Q: How does a small protein grip a surface where acidic side chains sit among greasy ones, so that both charge and shape need matching? That is the problem posed by this site on a thiol-disulfide isomerase, or thioredoxin, from Thiothrix.

The target sequence is: MNASLNKLPHTQSHRLSHTLSKLCLSVIATGLLSLSLTAQAMTDLQGKPVELLEYVGKGKWTIFEIWASDCPYCPDAILYMRDFKHRYPQADLYGISLDGDNGYTRGRQAAQRFIQKHRVNFPTLMSDTVELDKFLLDQGEEALIGTPALMIYNPKGELVGVESGAIIAQDVIDFIQNKQSN

The starting minibinder, 68 residues long, is: MELEVSDDFIVTPLATKTKEIDGKEREVNIFRLRKPGGNIFIVLYVDGDDIWEARANGNKIELYKIAR

Predicted starting complex, target first:
Amino acid sequence: MNASLNKLPHTQSHRLSHTLSKLCLSVIATGLLSLSLTAQAMTDLQGKPVELLEYVGKGKWTIFEIWASDCPYCPDAILYMRDFKHRYPQADLYGISLDGDNGYTRGRQAAQRFIQKHRVNFPTLMSDTVELDKFLLDQGEEALIGTPALMIYNPKGELVGVESGAIIAQDVIDFIQNKQSN
Amino acid sequence: MELEVSDDFIVTPLATKTKEIDGKEREVNIFRLRKPGGNIFIVLYVDGDDIWEARANGNKIELYKIAR
């Protein structure tokens, strides 16, 4: 079913073409300060910019649990990663909240409430979906298809796993141990 | 190219990549479609009039043709 596909009234969103704005190109000569407008970089929970790749490649496995405060299965993923932290303390574990999708100030507040409610016991970084999508695509992976998800870096700092869903601790441990026996 | 979507979605270009789809190498434009206030993760791969959506199938991501 079916009726559900109802096309949202496919009345075209009349997206006026702004490509006619070749005239805008001529204005650029005066406002060449289109700084690289890379939007919000990823931050910590205090809003300080961070670089994700500085967290990896330190001779330890590094796991990022991707979550959002409004994500129905993310509380389960947190529970599993608390178990992972307990059972495999030799890996580094971080969260990445996508609550930046709602604006970073408001999103940080939502992320902090989620952290308190679900007792997230590992450090959490802030991002948004588009920023993480672009990062993953630049790493040769696919864009996100949902939360929760895991990003798994080996001790050399290579991204070796991107897994969708709430992944139990034993499966992460097994993945790490299988890669180590190679 | 003009991508027509409902007014509820925010459409963001992510990348242009060469990707093999259905045995054919294609240059695709990749877009994120997001509905404000929701956790909707729609990703479209576009080559001219051909459009695919990325969807989960078990643990894998597969591309499903949705136009042309």

A: It begins by laying strands and loops against the target's helices and loops. None of these binders has been made or tested, and all structures and outcomes are computed. Each mutant is built from, and compared with, the template, meaning the best design so far.

Q: Which direction does predicted binding move with phenylalanine in place of the binder's Leu3, aspartate in place of Glu4 and isoleucine in place of Val46?

A: Steeply downward. In the template, loop residue Glu4 rests against target Gln12, while Leu3 and Val46 have no lasting contact. The mutant cannot be placed reliably, and no single replacement can be blamed.

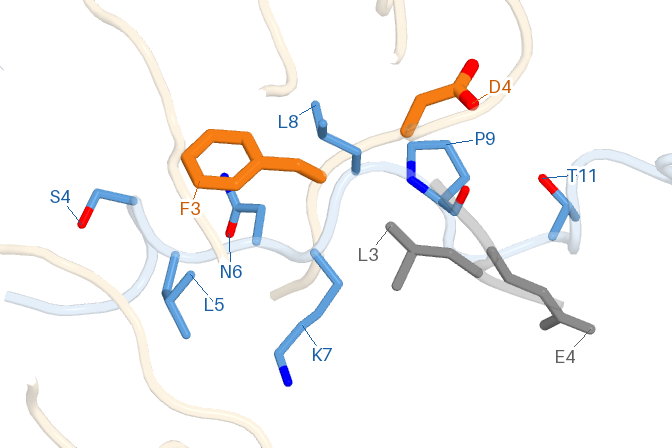
Phe3 and Asp4 are laid onto the template's pose near target Leu5, Asn6, Lys7 and Leu8, with old side chains gray, new ones orange and target residues blue. Only one of the repeated predictions is pictured each time, with dashes for its possible hydrogen bonds; the discussion ignores those that don't recur across predictions.

Q: True or false: with serine in place of Thr12, the binder is predicted to bind less well than the template.

A: False; it is expected to bind about as well. The binder shifts, but this first-strand position still meets target Val130, suggesting that threonine's methyl group is dispensable. The template keeps Thr12.

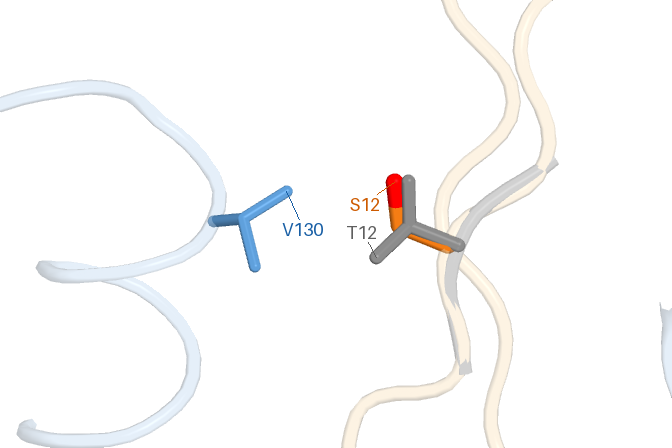
Serine in place of Thr12 appears beside target Val130, with the old binder laid onto the new pose.

Q: In what direction, if any, would tyrosine in place of Arg32 move binding?

A: Far downward, by prediction. From the second strand, Arg32 lies against target Thr129, forms a salt bridge with Asp133 and hydrogen-bonds to the backbone of Leu144. The mutant has no dependable placement, plausibly because a rigid, neutral ring cannot supply arginine's reach and charge.

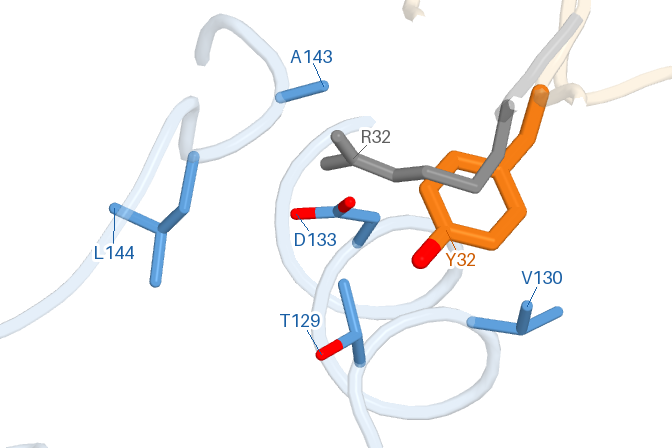
Tyrosine in place of Arg32 is shown with target Thr129, Asp133 and Leu144.

Q: Which way does binding go with valine in place of Leu3 and arginine in place of Tyr45?

A: The prediction falls sharply. Tyr45, on the third strand, hydrogen-bonds to target Glu142, whereas Leu3 has no regular partner. Arginine might seem a natural match for glutamate, but opposite charges also need suitable geometry. That is only a possible explanation, since two residues change and the mutant's position is uncertain.

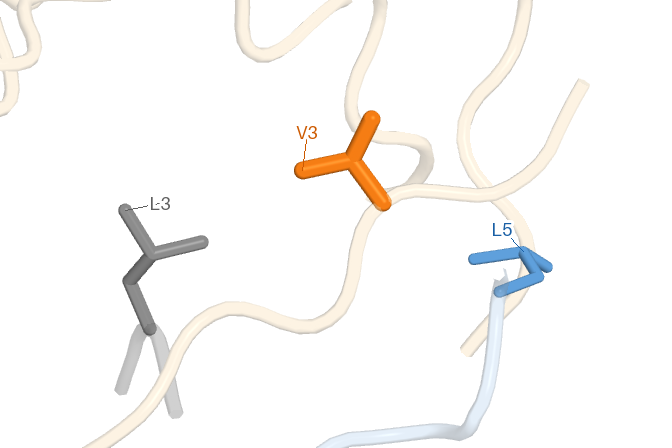
Valine in place of Leu3 is laid onto the template's pose near target Leu5.

Q: True or false: with leucine in place of Lys17, alanine in place of Lys19 and asparagine in place of Phe41, predicted binding falls below the template's.

A: True, it is predicted to bind much less well. Lys17 hydrogen-bonds to the backbone of target Leu137, and Lys19 pairs with target Glu142; hydrocarbon side chains can do neither. Phe41 nestles against target Leu98, Ile145, Gly146 and Thr147, a patch that may suit polar asparagine poorly. No trustworthy arrangement emerges, and any of these replacements could contribute.

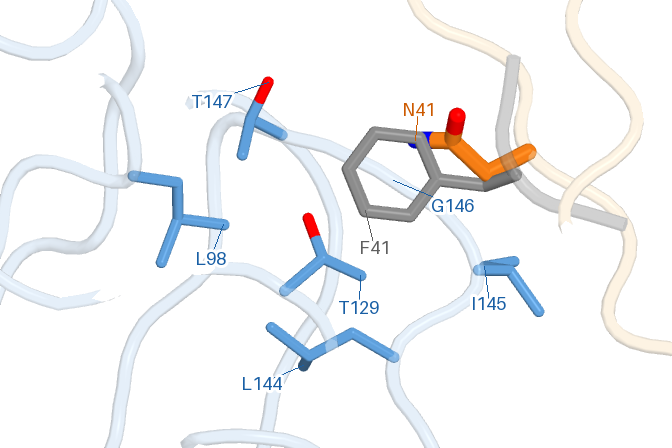
Asparagine in place of Phe41 is shown with target Leu98, Ile145, Gly146 and Thr147.

Q: Where, if anywhere, would tyrosine in place of Leu3 and histidine in place of Asn39 move binding?

A: Downward, as modelled. The template's loop residue Asn39 hydrogen-bonds to target Thr147, and a bulkier histidine ring may not reproduce that bond. The mutant's contacts are unresolved, though, and Tyr3 could share responsibility.

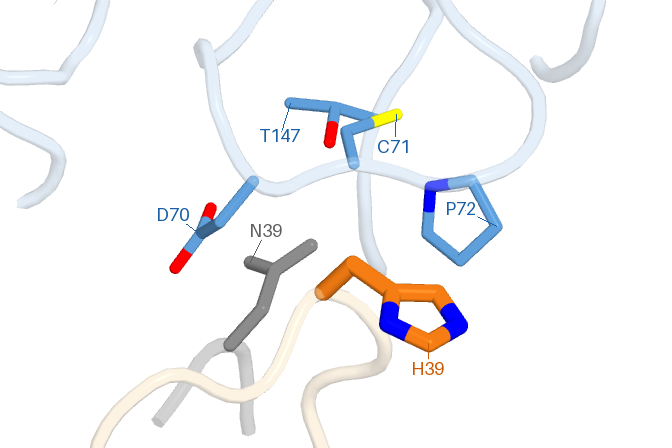
Histidine in place of Asn39 appears with target Asp70, Cys71, Pro72 and Thr147.

Q: Which direction does binding take with methionine in place of Leu14?

A: Predicted binding drops a long way. Leu14, on the first strand, fits against Asp133, Lys134 and Leu137 of a target helix. Methionine is also hydrophobic, yet leaves the binder without a convincing placement. Leucine's compact, branched shape therefore seems to matter here.

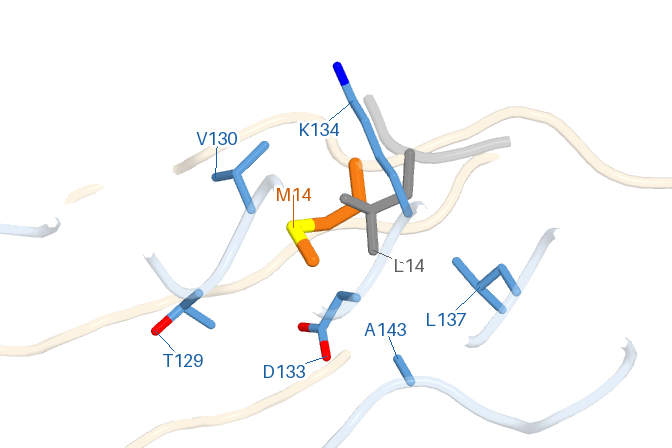
Methionine in place of Leu14 is shown with target Val130, Asp133, Lys134 and Leu137.

Q: True or false: with aspartate in place of Val5 and tyrosine in place of Phe9, the binder is expected to hold less well than the template.

A: True, its predicted binding is weaker. In the template, Val5 only grazes target Arg15, and Phe9 has no consistent contact. Neither these sparse loop contacts nor the mutant's uncertain placement explains the loss, or shows which replacement causes it.

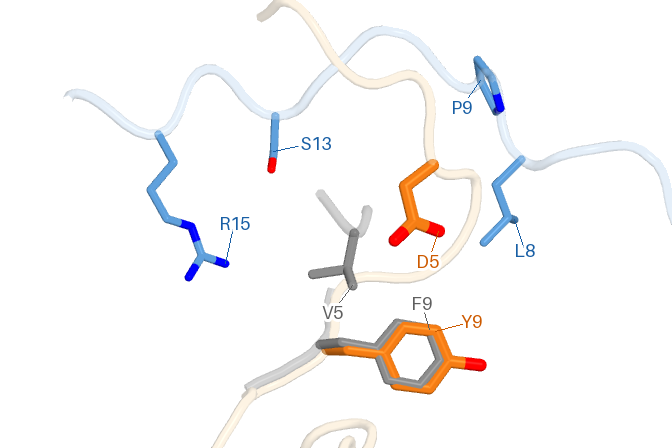
Asp5 and Tyr9 are laid onto the template's pose near target Leu8, Pro9, Ser13 and Arg15.

Q: In what direction, if any, would asparagine in place of Glu4 move binding?

A: No direction; the prediction stays about level. The binder repositions, and this residue trades its contact with target Gln12 for a light brush with Leu5, Asn6 and Lys7. Its negative charge appears unnecessary. The starting design remains the template.

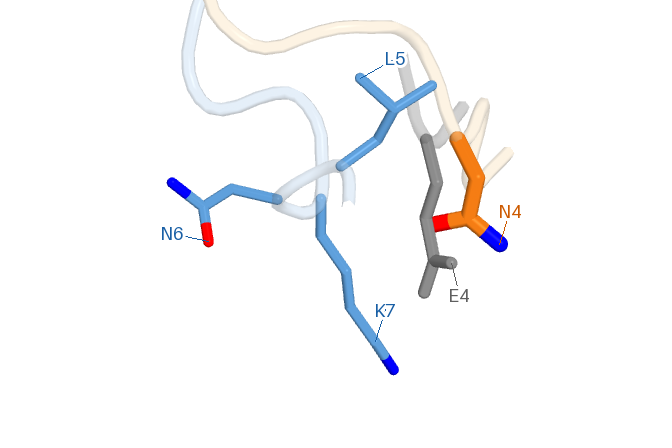
Asparagine in place of Glu4 appears near target Leu5, Asn6 and Lys7, with the old binder laid onto the new pose.

Q: Which way does binding move with tyrosine in place of Leu14 and leucine in place of Lys17?

A: Sharply downward, in the prediction. Tyrosine may be too bulky for leucine's seat on the target helix, while Leu17 cannot make lysine's hydrogen bond to the backbone of target Leu137. With no reliable structure for the complex, both explanations are inferences, although the first agrees with the methionine result.

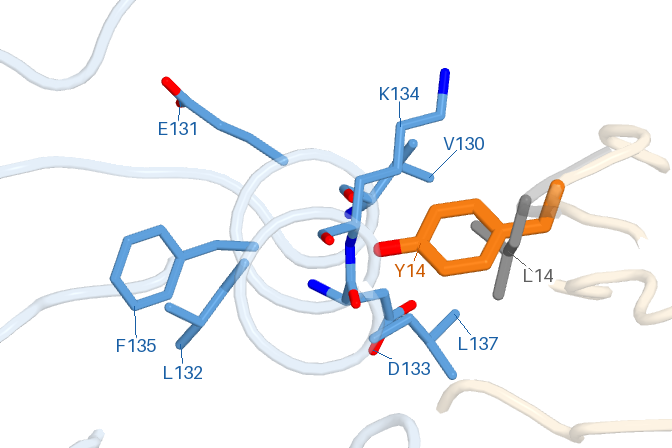
Tyrosine in place of Leu14 is laid onto the template's pose beside target Asp133, Lys134 and Leu137.

Q: True or false: with serine in place of Thr12, and leucine in place of both Phe41 and Ala54, predicted binding falls short of the template's.

A: False; it is predicted to bind better, and this mutant becomes the template. On the fourth strand, Ala54 scarcely reaches target Ile145, whereas Leu54 settles against both Ile145 and Glu142 as the binder shifts. Leu41 only skims target Thr129, Ile145 and Gly146, and Ser12 stays against target Val130. Filling space beside Ile145 is a plausible benefit, but the replacements arrive together and none can claim the gain alone.

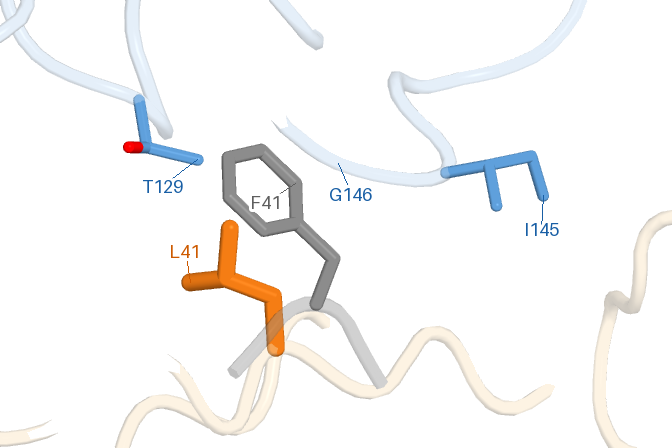
Leucine in place of Phe41 appears with target Thr129, Ile145 and Gly146, with the old binder laid onto the new pose.

Q: In what direction, if any, would serine in place of Met1 and aspartate in place of Val5 move binding?

A: Upward, by prediction, and both join the template. Position 1 has no stable contact before or after. Val5 has none in the preceding template either, but in the shifted complex Asp5 forms a salt bridge with target Arg15, which may help. The same aspartate is in the earlier, poorer mutant with Tyr9, so it does not guarantee a gain.

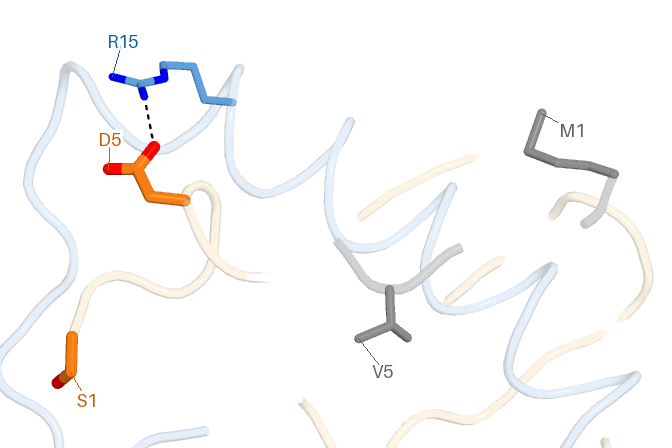
Asp5 and Ser1 are shown with target Arg15, with the old binder laid onto the new pose.

Q: Which direction does binding move with valine in place of Asp5, phenylalanine in place of Leu41 and alanine in place of Leu54?

A: Downward, as computed, so the template stands. The bridge to target Arg15 disappears, Ala54 hardly reaches target Ile145, and the repositioned binder loses the contact between its Phe31 and target Val27. Phe41 sits more fully against target Thr129, Ile145, Gly146 and Thr147, but apparently does not compensate.

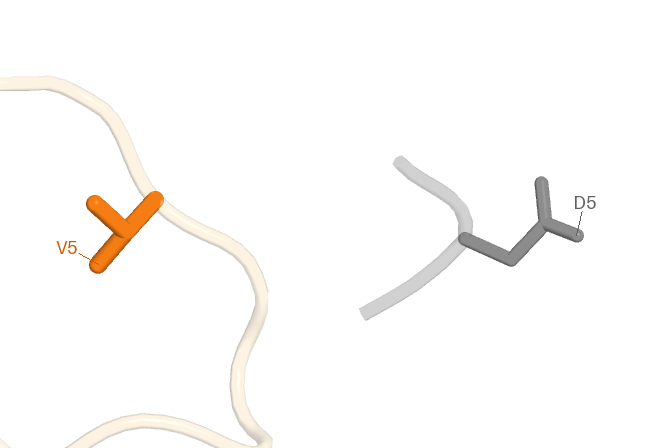
Valine in place of Asp5 is shown with the old binder laid onto the new pose and no target residue near enough to draw.

Q: True or false: with valine in place of Asp5, isoleucine in place of Val43 and alanine in place of Leu54, expected binding no longer matches the template's.

A: True, it is predicted to bind less well, and the template is kept. Ile43 meets target Ala143 as valine does, but positions 5 and 54 lose their partners. As the binder moves, its Ala56 reaches target Ile145 and its Asn59 hydrogen-bonds to target Glu163, while its Ile30 leaves target Leu137. This mutant and the previous one both lack Asp5 and Leu54, suggesting that at least one of them matters.

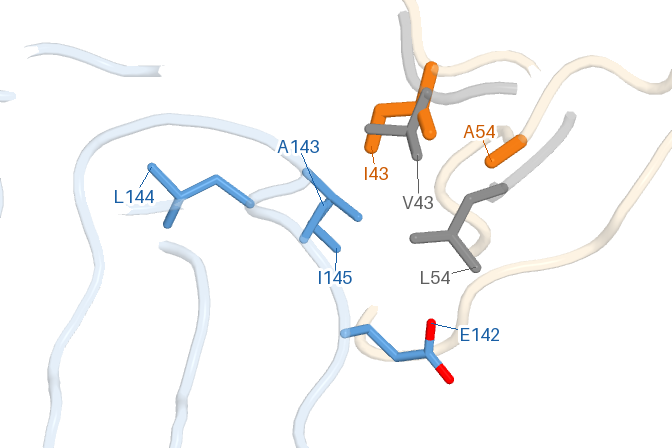
Ile43 and Ala54 are shown with target Glu142, Ala143, Leu144 and Ile145.

Q: Where, if anywhere, would alanine in place of Gly38 move binding?

A: Upward, in the prediction, and Ala38 is carried forward. The binder shifts, but neither residue keeps in touch with the target, so contacts do not explain the gain. Alanine allows fewer backbone conformations than glycine and may steady this loop.

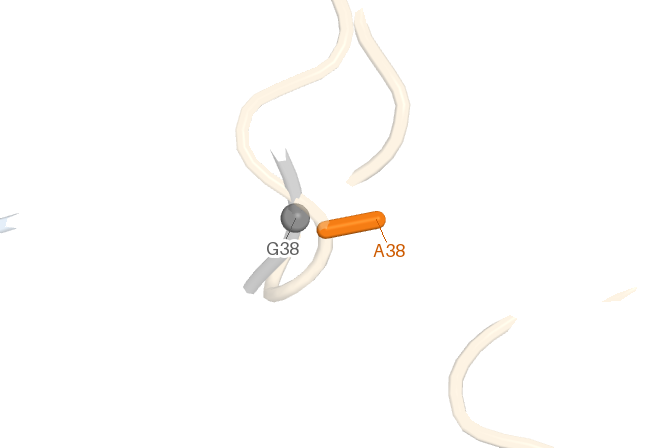
Alanine in place of Gly38 is shown with no target residue near enough to draw.

Q: Which design is best overall?

A: The one carrying Ser1, Asp5, Ser12, Ala38, Leu41 and Leu54. It is predicted to bind far better than the start, and its interface is modelled with confidence.

Its sequence is: SELEDSDDFIVSPLATKTKEIDGKEREVNIFRLRKPGANILIVLYVDGDDIWELRANGNKIELYKIAR

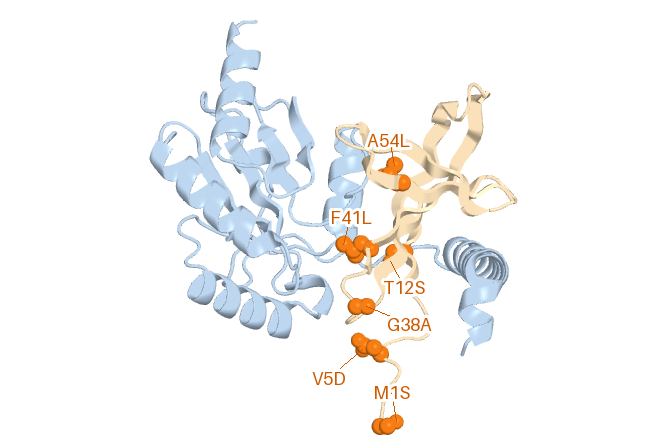
The whole final complex shows the target in pale blue, the binder in pale orange and the side chains that differ from the start as orange spheres.

Q: What does this target want from a binder, then?

A: The predictions favor polar partners for its acids, set among compact hydrophobic side chains. Binder Arg32 pairs with target Asp133 and bonds to the Leu144 backbone, Lys19 and Tyr45 engage target Glu142, and Arg34 lies against target Asp101. For packing, Leu14 and Lys17 meet target Leu137, Val43 covers target Ala143, and Leu54 and Ile61 rest on target Glu142 and Ile145. Serine or threonine serves at position 12, and position 41 need not be aromatic.

They also favor alanine at position 38. Asp5 may help, although its salt bridge is not among the final interface's contacts. They argue most directly against tyrosine in place of Arg32 and methionine in place of Leu14. More tentatively, because those replacements come in groups, they discourage giving up Lys17, Lys19, Asn39 or Tyr45, putting asparagine at position 41, or shrinking Leu54.